How do you cover an oily patch of protein when positive charges lie all around it? This site on phosphoribosyl-AMP cyclohydrolase, from the TACK group of archaea, mixes leucines and a tyrosine with arginines and a lysine. A binder must bury the nonpolar surface without stranding those charges away from water.

The target sequence is: MRLSRSEAERIADKVNFEKLDGLVPVIVQDESTGAVLMQAFMNREALILTLETGLMHYWSRTRRRIWLKGESSKHYSLLRNAILDCDNDAILFKVRQIGPCCHTGKYSCFHKPIL

We start from this 94-residue minibinder: GHHYSKKEKKKLEQYKEDVEFVFDLFSDFPGYFSEEQRKDIGTSLYEDAKEQFDLSEEDEKELAEIIEDAVDNPDDYEKNVKRLRKFIDKLKSR

Folding the sequences together gives this model.
């Protein structure tokens, strides 16, 4: 799925970035399996780039920049759907994940049980 | 000669659509992706097919050539998609 810049901007206007100083948390789910793959953050421009390119982009809080998922690992995530939460301050993304999602080599970043 | 099931043919169709989307992105969004980034994305699509489908050595080479040509010639969108469609149709017809 891919949108024009103006369409992406209109969607981004629905999102409340103010709670986290210009960021929203995002949850990434494998569309085919339903598994939760990772959690990350987006600023407004990362969301717009994701919608325009159909490739997932996130905001790195430690590096203070946008990064394209897969730019280092080669394991890109293709956008399939985006669902805003009830308060407009978090987004659920459904993706087609190419290869393992986690930098540890695991399918999901949620691979360390605490119970 | 690998014969694909109905479920595998549905996955082949979805793979075709994903690759066509990427070829369209390379053609329609020039300058955003460097040549190196296009190569990286193309490699990811190739490895994805190898993991999902039991391709013969000959089919792996053909797919690699199709993707490499699209990475190198992103403006040739219709040619690139036509080659991909013929390849996928060939796999589905076995």
């Amino acid at each position: 799925m891919r949108l024009s810049r103006s369409e992406a901007e209109r969607i981004a206007d629905k999102v409340n970035f103010e709670k986290l100083d210009g960021l929203v948390p995002v949850i990434v789910q494998d569309e085919s399996t339903g598994a939760v793959l990772m959690q990350a953050f987006m600023n407004r421009e990362a969301l717009i780039l994701t919608l325009e390119t159909g490739l997932m982009h996130y905001w790195s809080r430690t590096r203070r920049r946008i990064w394209l998922k897969g730019e280092s690992s080669k394991h890109y995530s293709l956008l399939r759907n985006a669902i805003l939460d009830c308060d407009n301050d978090a987004i659920l993304f459904k993706v087609r994940q190419i290869g393992p999602c986690c930098h540890t080599g695991k399918y999901s970043c949620f691979h360390k049980p605490i119970l | 000669g690998h014969h694909y099931s109905k479920k595998e043919k549905k996955k082949l169709e979805q793979y075709k659509e994903d690759v066509e989307f990427v070829f369209d992105l390379f053609s329609d969004f020039p300058g955003y992706f460097s040549e190196e980034q296009r190569k990286d994305i193309g490699t990811s699509l190739y490895e994805d097919a190898k993991e999902q489908f039991d391709l013969s050595e000959e089919d792996e080479k053909e797919l690699a050539e199709i993707i490499e040509d699209a990475v190198d010639n992103p403006d040739d969108y219709e040619k690139n998609v036509k080659r991909l469609r013929k390849f996928i149709d060939k796999l589905k017809s076995r």

Every structure here is computed, and every binding outcome is inferred from those structures, with nothing measured. Mutations are always in the binder, and each step is compared with the working design, the best so far.

## Step 1: Asp24Ser

Asp24Ser, in helix 1, leaves predicted binding about the same. Serine gives up a salt bridge to the target's Arg2, but the binder's Asp28 and Phe29 settle against that arginine, perhaps compensating. We keep Asp24.

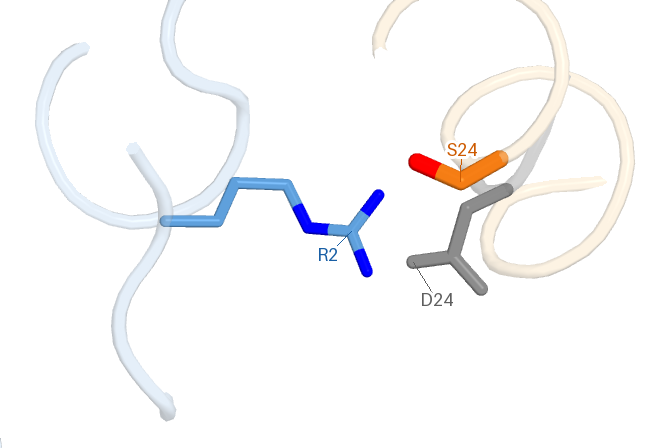
Asp24Ser beside target Arg2, with the old side chain gray, the new one orange and target residues blue. These views use one predicted model apiece and draw its polar contacts as dashes; some don't hold up in repeat predictions, and the text doesn't count them.

## Step 2: Phe21His

Phe21His, also in helix 1, gives a better predicted binder. Histidine still lies against the target's Met1 and Arg2, and trades contact with Gly54 for a hydrogen bond to the Thr53 backbone. A smaller, polar ring may suit this exposed backbone. His21 joins the working design.

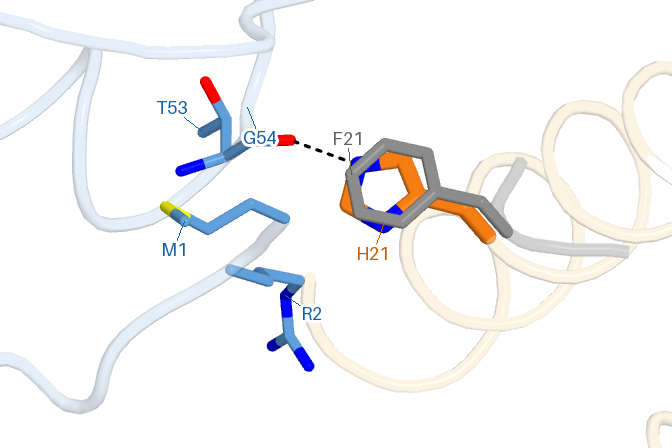
Phe21His among target Met1, Arg2, Thr53 and Gly54.

## Step 3: Leu25Phe/Phe33Val

Leu25Phe/Phe33Val, in helix 1 and the following loop, is predicted to diminish binding sharply. Phe25 retains leucine's contacts with target Thr53 and Leu55 but loses Arg2. The small Val33 leaves target Leu55 and only grazes Leu68, and the binder's His21 loses its hydrogen bond. Either mutation could be responsible, and neither stays.

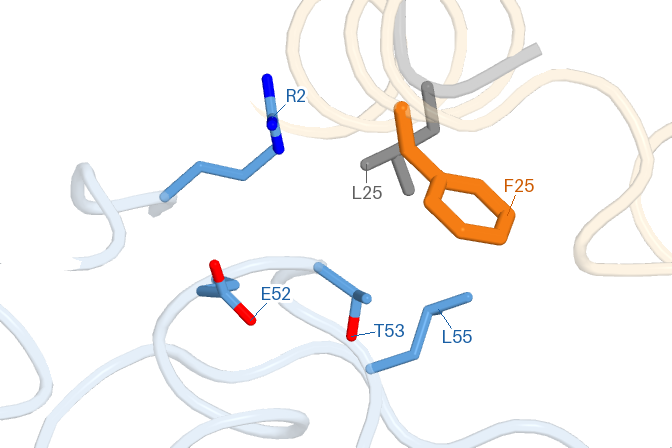
Leu25Phe near target Arg2, Thr53 and Leu55.

## Step 4: Asp18Gln/Gln37Met

For Asp18Gln/Gln37Met, in helices 1 and 2, the predicted effect is strongly negative. Asp18 rests on the target's Leu78 and pairs with Arg80, while Gln37 only brushes Leu68 and Tyr76. The variant cannot be placed reliably, so the lost charge is just a suspect. Both mutations are dropped.

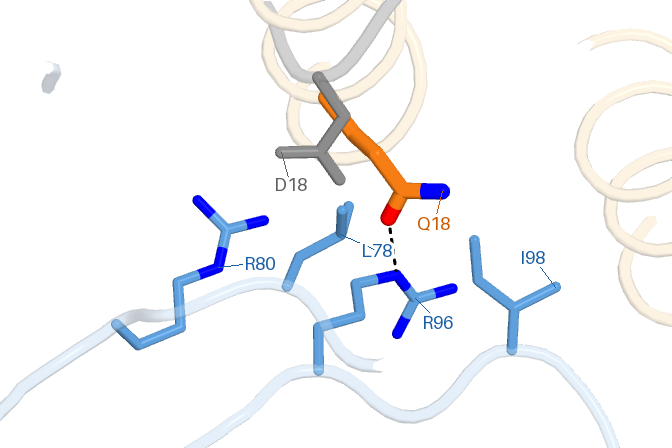
Asp18Gln near target Leu78, Arg80 and Arg96.

## Step 5: His21Arg/Leu25His/Asp48Met

His21Arg/Leu25His/Asp48Met, spanning the same helices, is a far poorer predicted binder. Its position on the target is uncertain. The mutations put a positive charge near target Arg2, make a nonpolar contact polar, and remove the acid paired with target Arg96. We cannot separate these effects, and the working design stands.

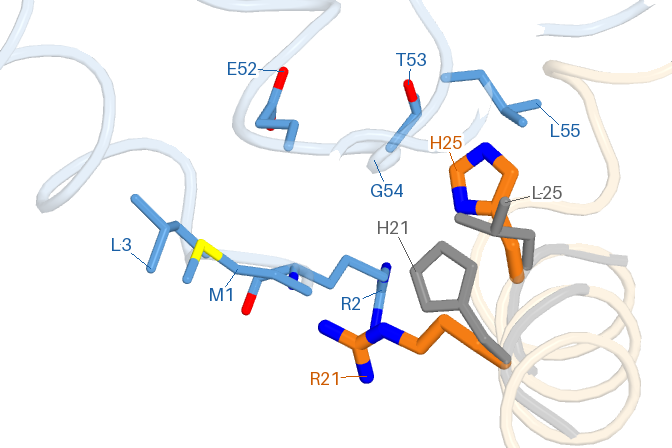
His21Arg and Leu25His, laid onto the earlier design's pose, near target Met1, Arg2, Thr53 and Leu55.

## Step 6: Gln14Glu

The predicted effect of Gln14Glu, in helix 1, is roughly neutral. Glutamine leans on the target's Arg80, whereas glutamate finds no lasting partner, despite its complementary charge. Gln14 stays.

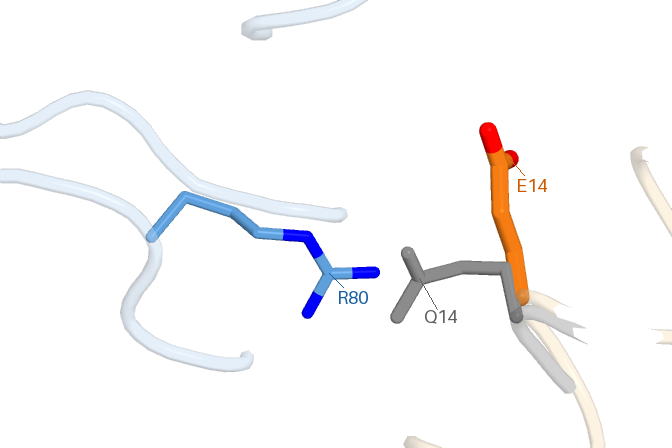
Gln14Glu beside target Arg80.

## Step 7: Leu25Phe

On its own, Leu25Phe is predicted to diminish binding greatly. Leucine fits against target Arg2, Thr53 and Leu55, and with phenylalanine no dependable binding arrangement emerges. The ring may be too bulky here, which could also account for step 3. We retain leucine.

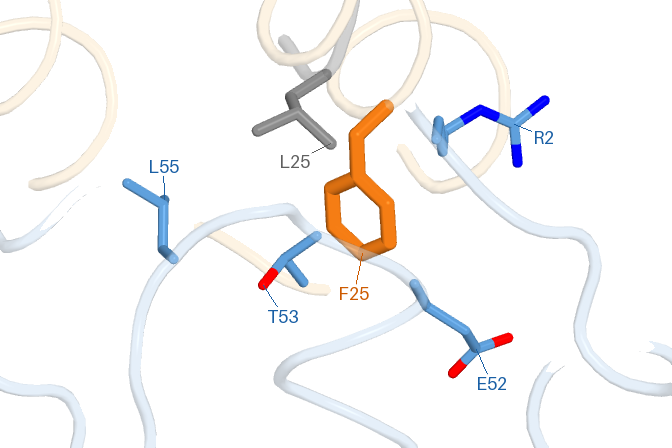
Leu25Phe with target Arg2, Glu52, Thr53 and Leu55.

## Step 8: His21Tyr

His21Tyr makes a much poorer predicted binder. Tyrosine loses the hydrogen bond to target Thr53, yet bonds to the backbones of Met1 and Gly54 and still contacts Arg2. Size may matter, but the contacts do not explain so large a drop. Histidine remains.

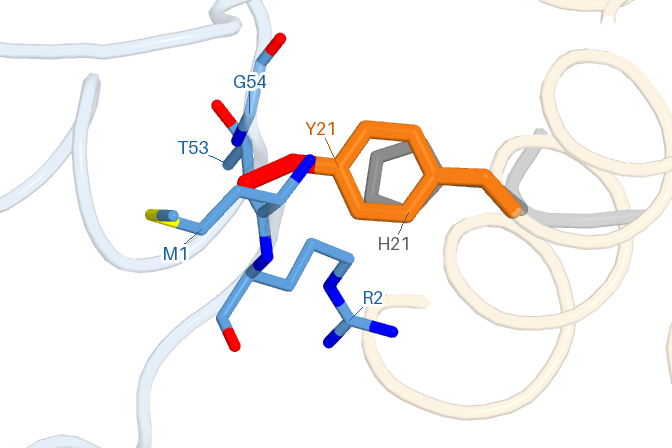
His21Tyr among target Met1, Arg2, Thr53 and Gly54.

## Step 9: Asp18Leu

With Asp18Leu, the predicted effect is strongly negative. Leucine resembles aspartate in shape but cannot form its salt bridge to target Arg80, and the variant has no reliable placement. Together with step 4, this suggests that the charge matters. We keep Asp18.

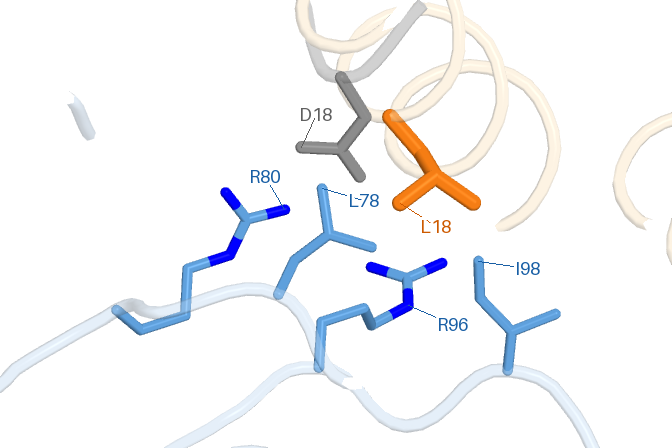
Asp18Leu near target Leu78, Arg80 and Arg96.

## Step 10: Phe29Ile

Phe29Ile, in the loop, is predicted to diminish binding. Phenylalanine covers the target's Glu52 and Thr53, while isoleucine merely skims Arg2 and Thr53, probably for lack of reach. The mutation is set aside.

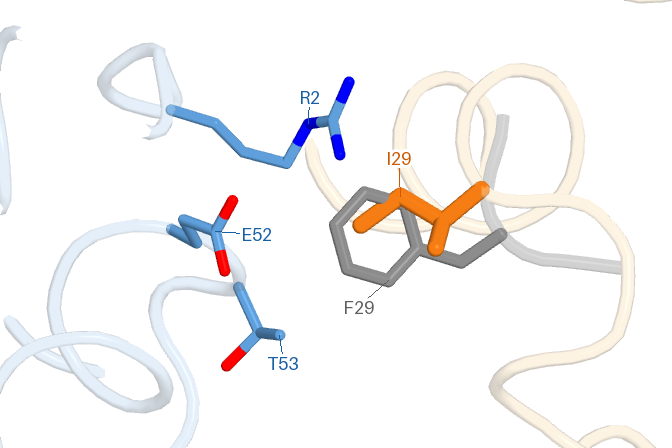
Phe29Ile beside target Arg2, Glu52 and Thr53.

## Step 11: Ile41Leu

Ile41Leu, in helix 2, is predicted to boost binding. Both isomers sit against the target's Tyr76, so the contacts offer no explanation. Leucine generally suits helices better, which may help. We carry Leu41 forward.

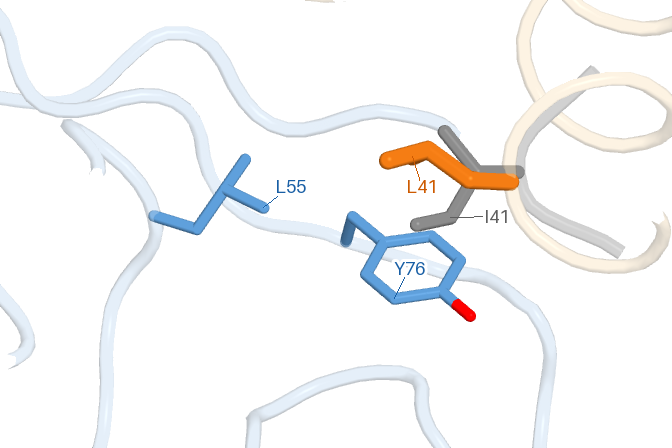
Ile41Leu near target Leu55 and Tyr76.

## Step 12: Phe29Asn/Gln37Leu/Thr43Glu

Phe29Asn/Gln37Leu/Thr43Glu, across the loop and helix 2, has a positive predicted effect. Asn29 abandons target Glu52 and Thr53. However, where their predecessors hardly reach, Leu37 nestles against target Leu68 and Tyr76, and Glu43 against target Lys74. Added nonpolar burial and an acid beside a lysine plausibly outweigh the loss, though no mutation is isolated. All three enter the working design.

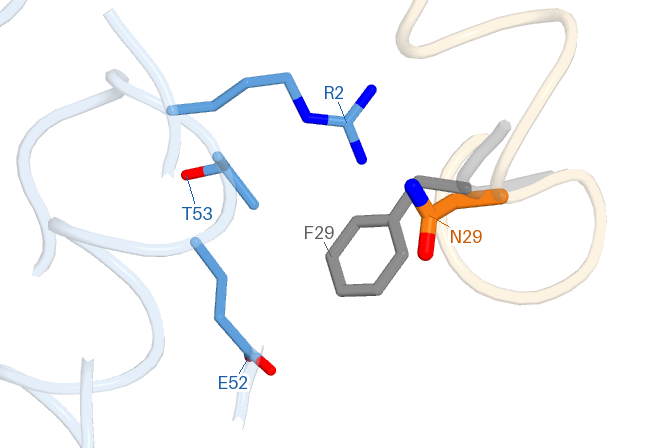
Phe29Asn beside target Arg2, Glu52 and Thr53.

## Step 13: Gln14Glu/Leu25Gly

Gln14Glu/Leu25Gly yields a better predicted binder. Glu14 now forms a salt bridge with target Arg80, while glycine surrenders leucine's packing on target Arg2, Thr53 and Leu55. The binder's Tyr32, Leu41 and Gln52 pick up target Thr53, Leu55 and Arg96, respectively. Meanwhile, His21 loses its hydrogen bond and its contact with target Arg2, and Glu43 leaves target Lys74.

Since Gln14Glu alone is neutral in step 6, removing bulk may let the binder settle differently, but the surrounding design has changed too. Both mutations are kept.

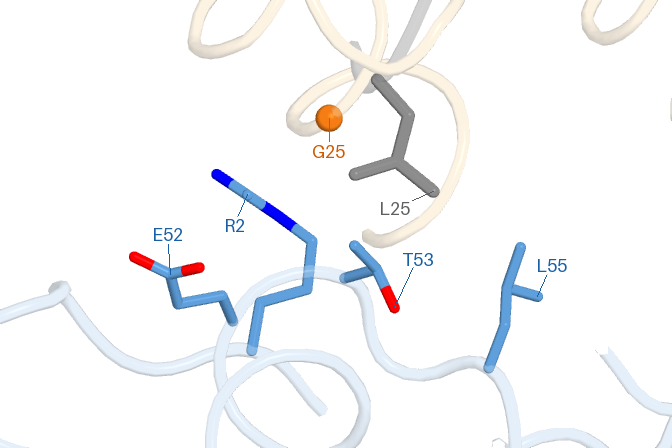
Leu25Gly near target Arg2, Thr53 and Leu55.

## Step 14: His21Phe

His21Phe restores the starting residue, and the predicted effect is negative. Histidine contacts only target Met1, while phenylalanine adds Arg2, Gly54 and Leu78, plus a backbone hydrogen bond with Arg2. Elsewhere, the binder's Glu14 and Asp28 lose their salt bridges, although its Glu17 gains one with target Arg96. The larger ring may shift the wider interface unfavorably. His21 stays.

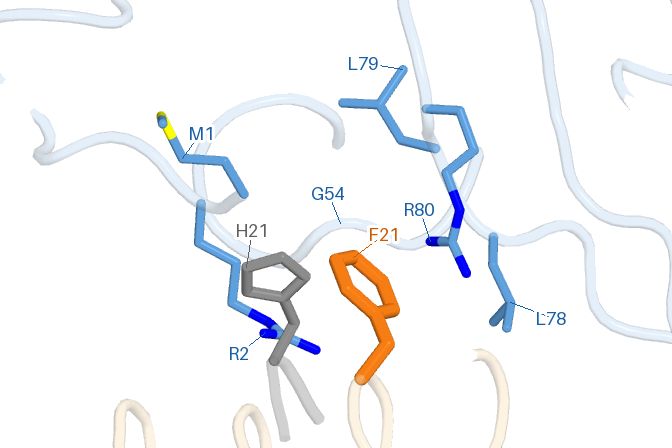
His21Phe among target Met1, Arg2, Gly54 and Leu78.

## Step 15: Asp24Glu

Predicted binding is essentially unchanged by Asp24Glu. Either acid pairs with the target's Arg2, whose flexibility presumably accommodates the extra length. The working design keeps aspartate.

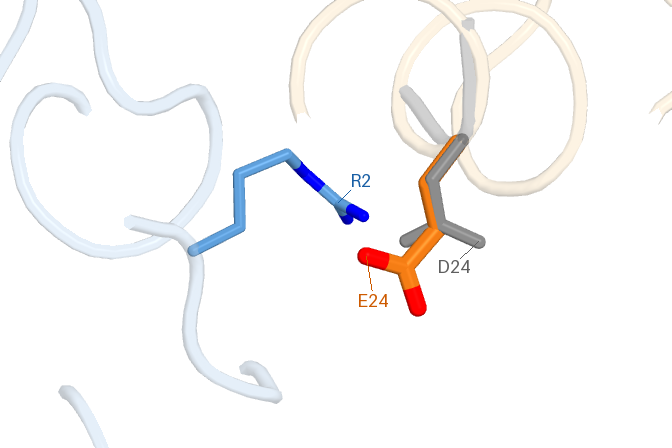
Asp24Glu beside target Arg2.

## Step 16: Asp48Val

Asp48Val, in helix 2, is predicted to diminish binding substantially. Aspartate pairs with target Arg96 and rests on Ile98, whereas valine only grazes Ile98. The binder's Glu14 and Asp18 take up that arginine, with Glu14 leaving target Arg80. This reshuffling apparently cannot replace the local acid, and we retain Asp48.

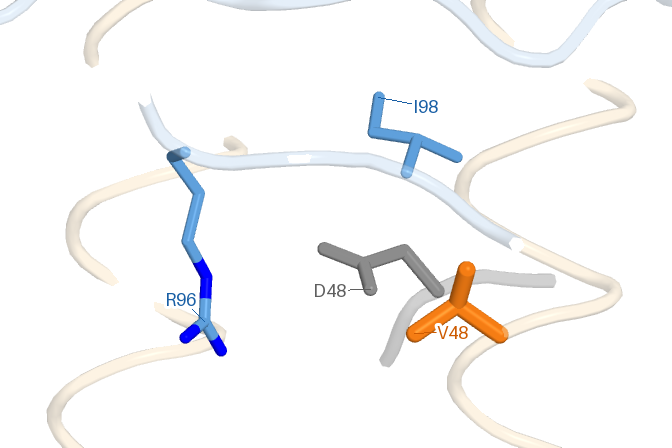
Asp48Val near target Arg96 and Ile98.

## Step 17: His21Phe/Ile88Val

His21Phe/Ile88Val is a poorer predicted binder. Phe21 makes the same contacts as in step 14, and the salt bridges from Glu14 to target Arg80 and Asp48 to target Arg96 disappear, as Glu14 switches to Arg96. Position 88, in helix 4, has no steady contact before or after, leaving phenylalanine the likelier cause. Neither mutation is kept.

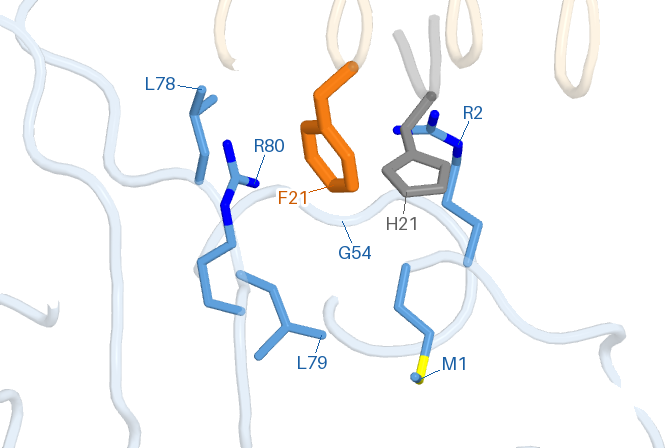
His21Phe with target Met1, Arg2, Gly54, Leu78 and Arg80.

## Step 18: Leu45Tyr

For Leu45Tyr, in helix 2, the predicted effect is negative. Tyrosine presses against target Leu78 and Ile98, which leucine scarcely reaches. Yet the binder's Glu14, Phe33 and Gln52 lose target Arg80, Leu55 and Arg96, respectively, suggesting that the ring displaces other contacts. Leu45 remains.

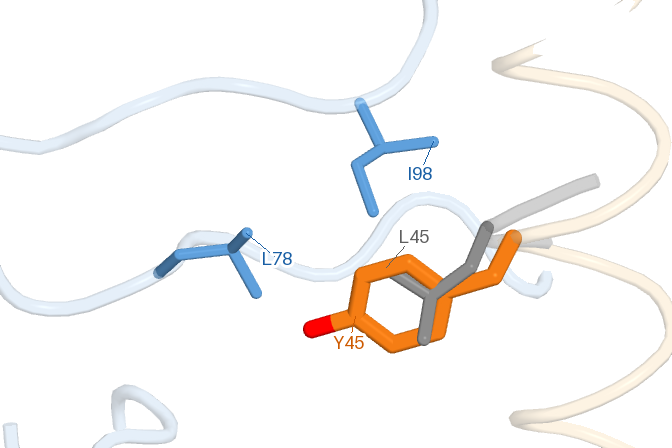
Leu45Tyr beside target Leu78 and Ile98.

## The resulting design

The best design comes from step 13 and carries Gln14Glu/Phe21His/Leu25Gly/Phe29Asn/Gln37Leu/Ile41Leu/Thr43Glu. It is a far better predicted binder than the start, with a confidently modelled interface.

Its sequence is: GHHYSKKEKKKLEEYKEDVEHVFDGFSDNPGYFSEELRKDLGESLYEDAKEQFDLSEEDEKELAEIIEDAVDNPDDYEKNVKRLRKFIDKLKSR

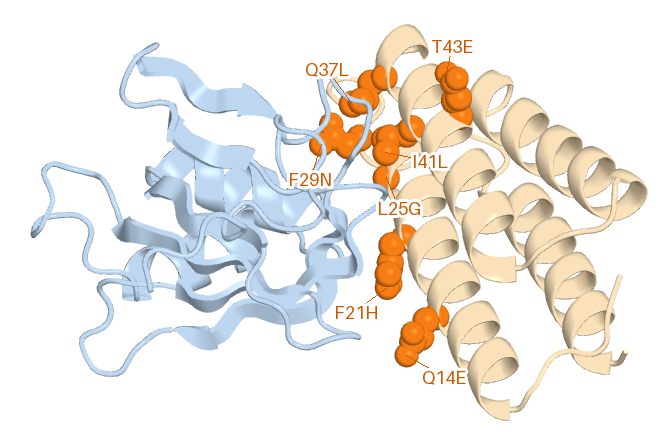
The whole final complex, with the target pale blue, the binder pale orange and side chains that differ from the start as orange spheres.

So what does this target want? The predictions favor acids facing its positive charges: binder Glu14 and Asp18 at target Arg80, Asp48 at Arg96, Asp40 at Lys74, and Asp24 and Asp28 at Arg2. The case is strongest at positions 18 and 48, while position 24 tolerates serine or glutamate.

Between those charges, they favor nonpolar coverage. The binder's Leu37 and Leu41 share target Tyr76 and reach Leu68 and Leu55, respectively. In the binder's loop, Phe33 covers target Thr53 and Leu55, while Tyr32 meets target Leu49 and Thr53 and hydrogen-bonds to His57, although neither ring is varied alone.

The predictions also favor modest size along helix 1, with histidine at 21 and, alongside Glu14, glycine at 25. They disfavor neutralizing Asp18 or Asp48, and placing larger rings at 21, 25 or 45, where even added local contact can come with poorer predicted binding overall.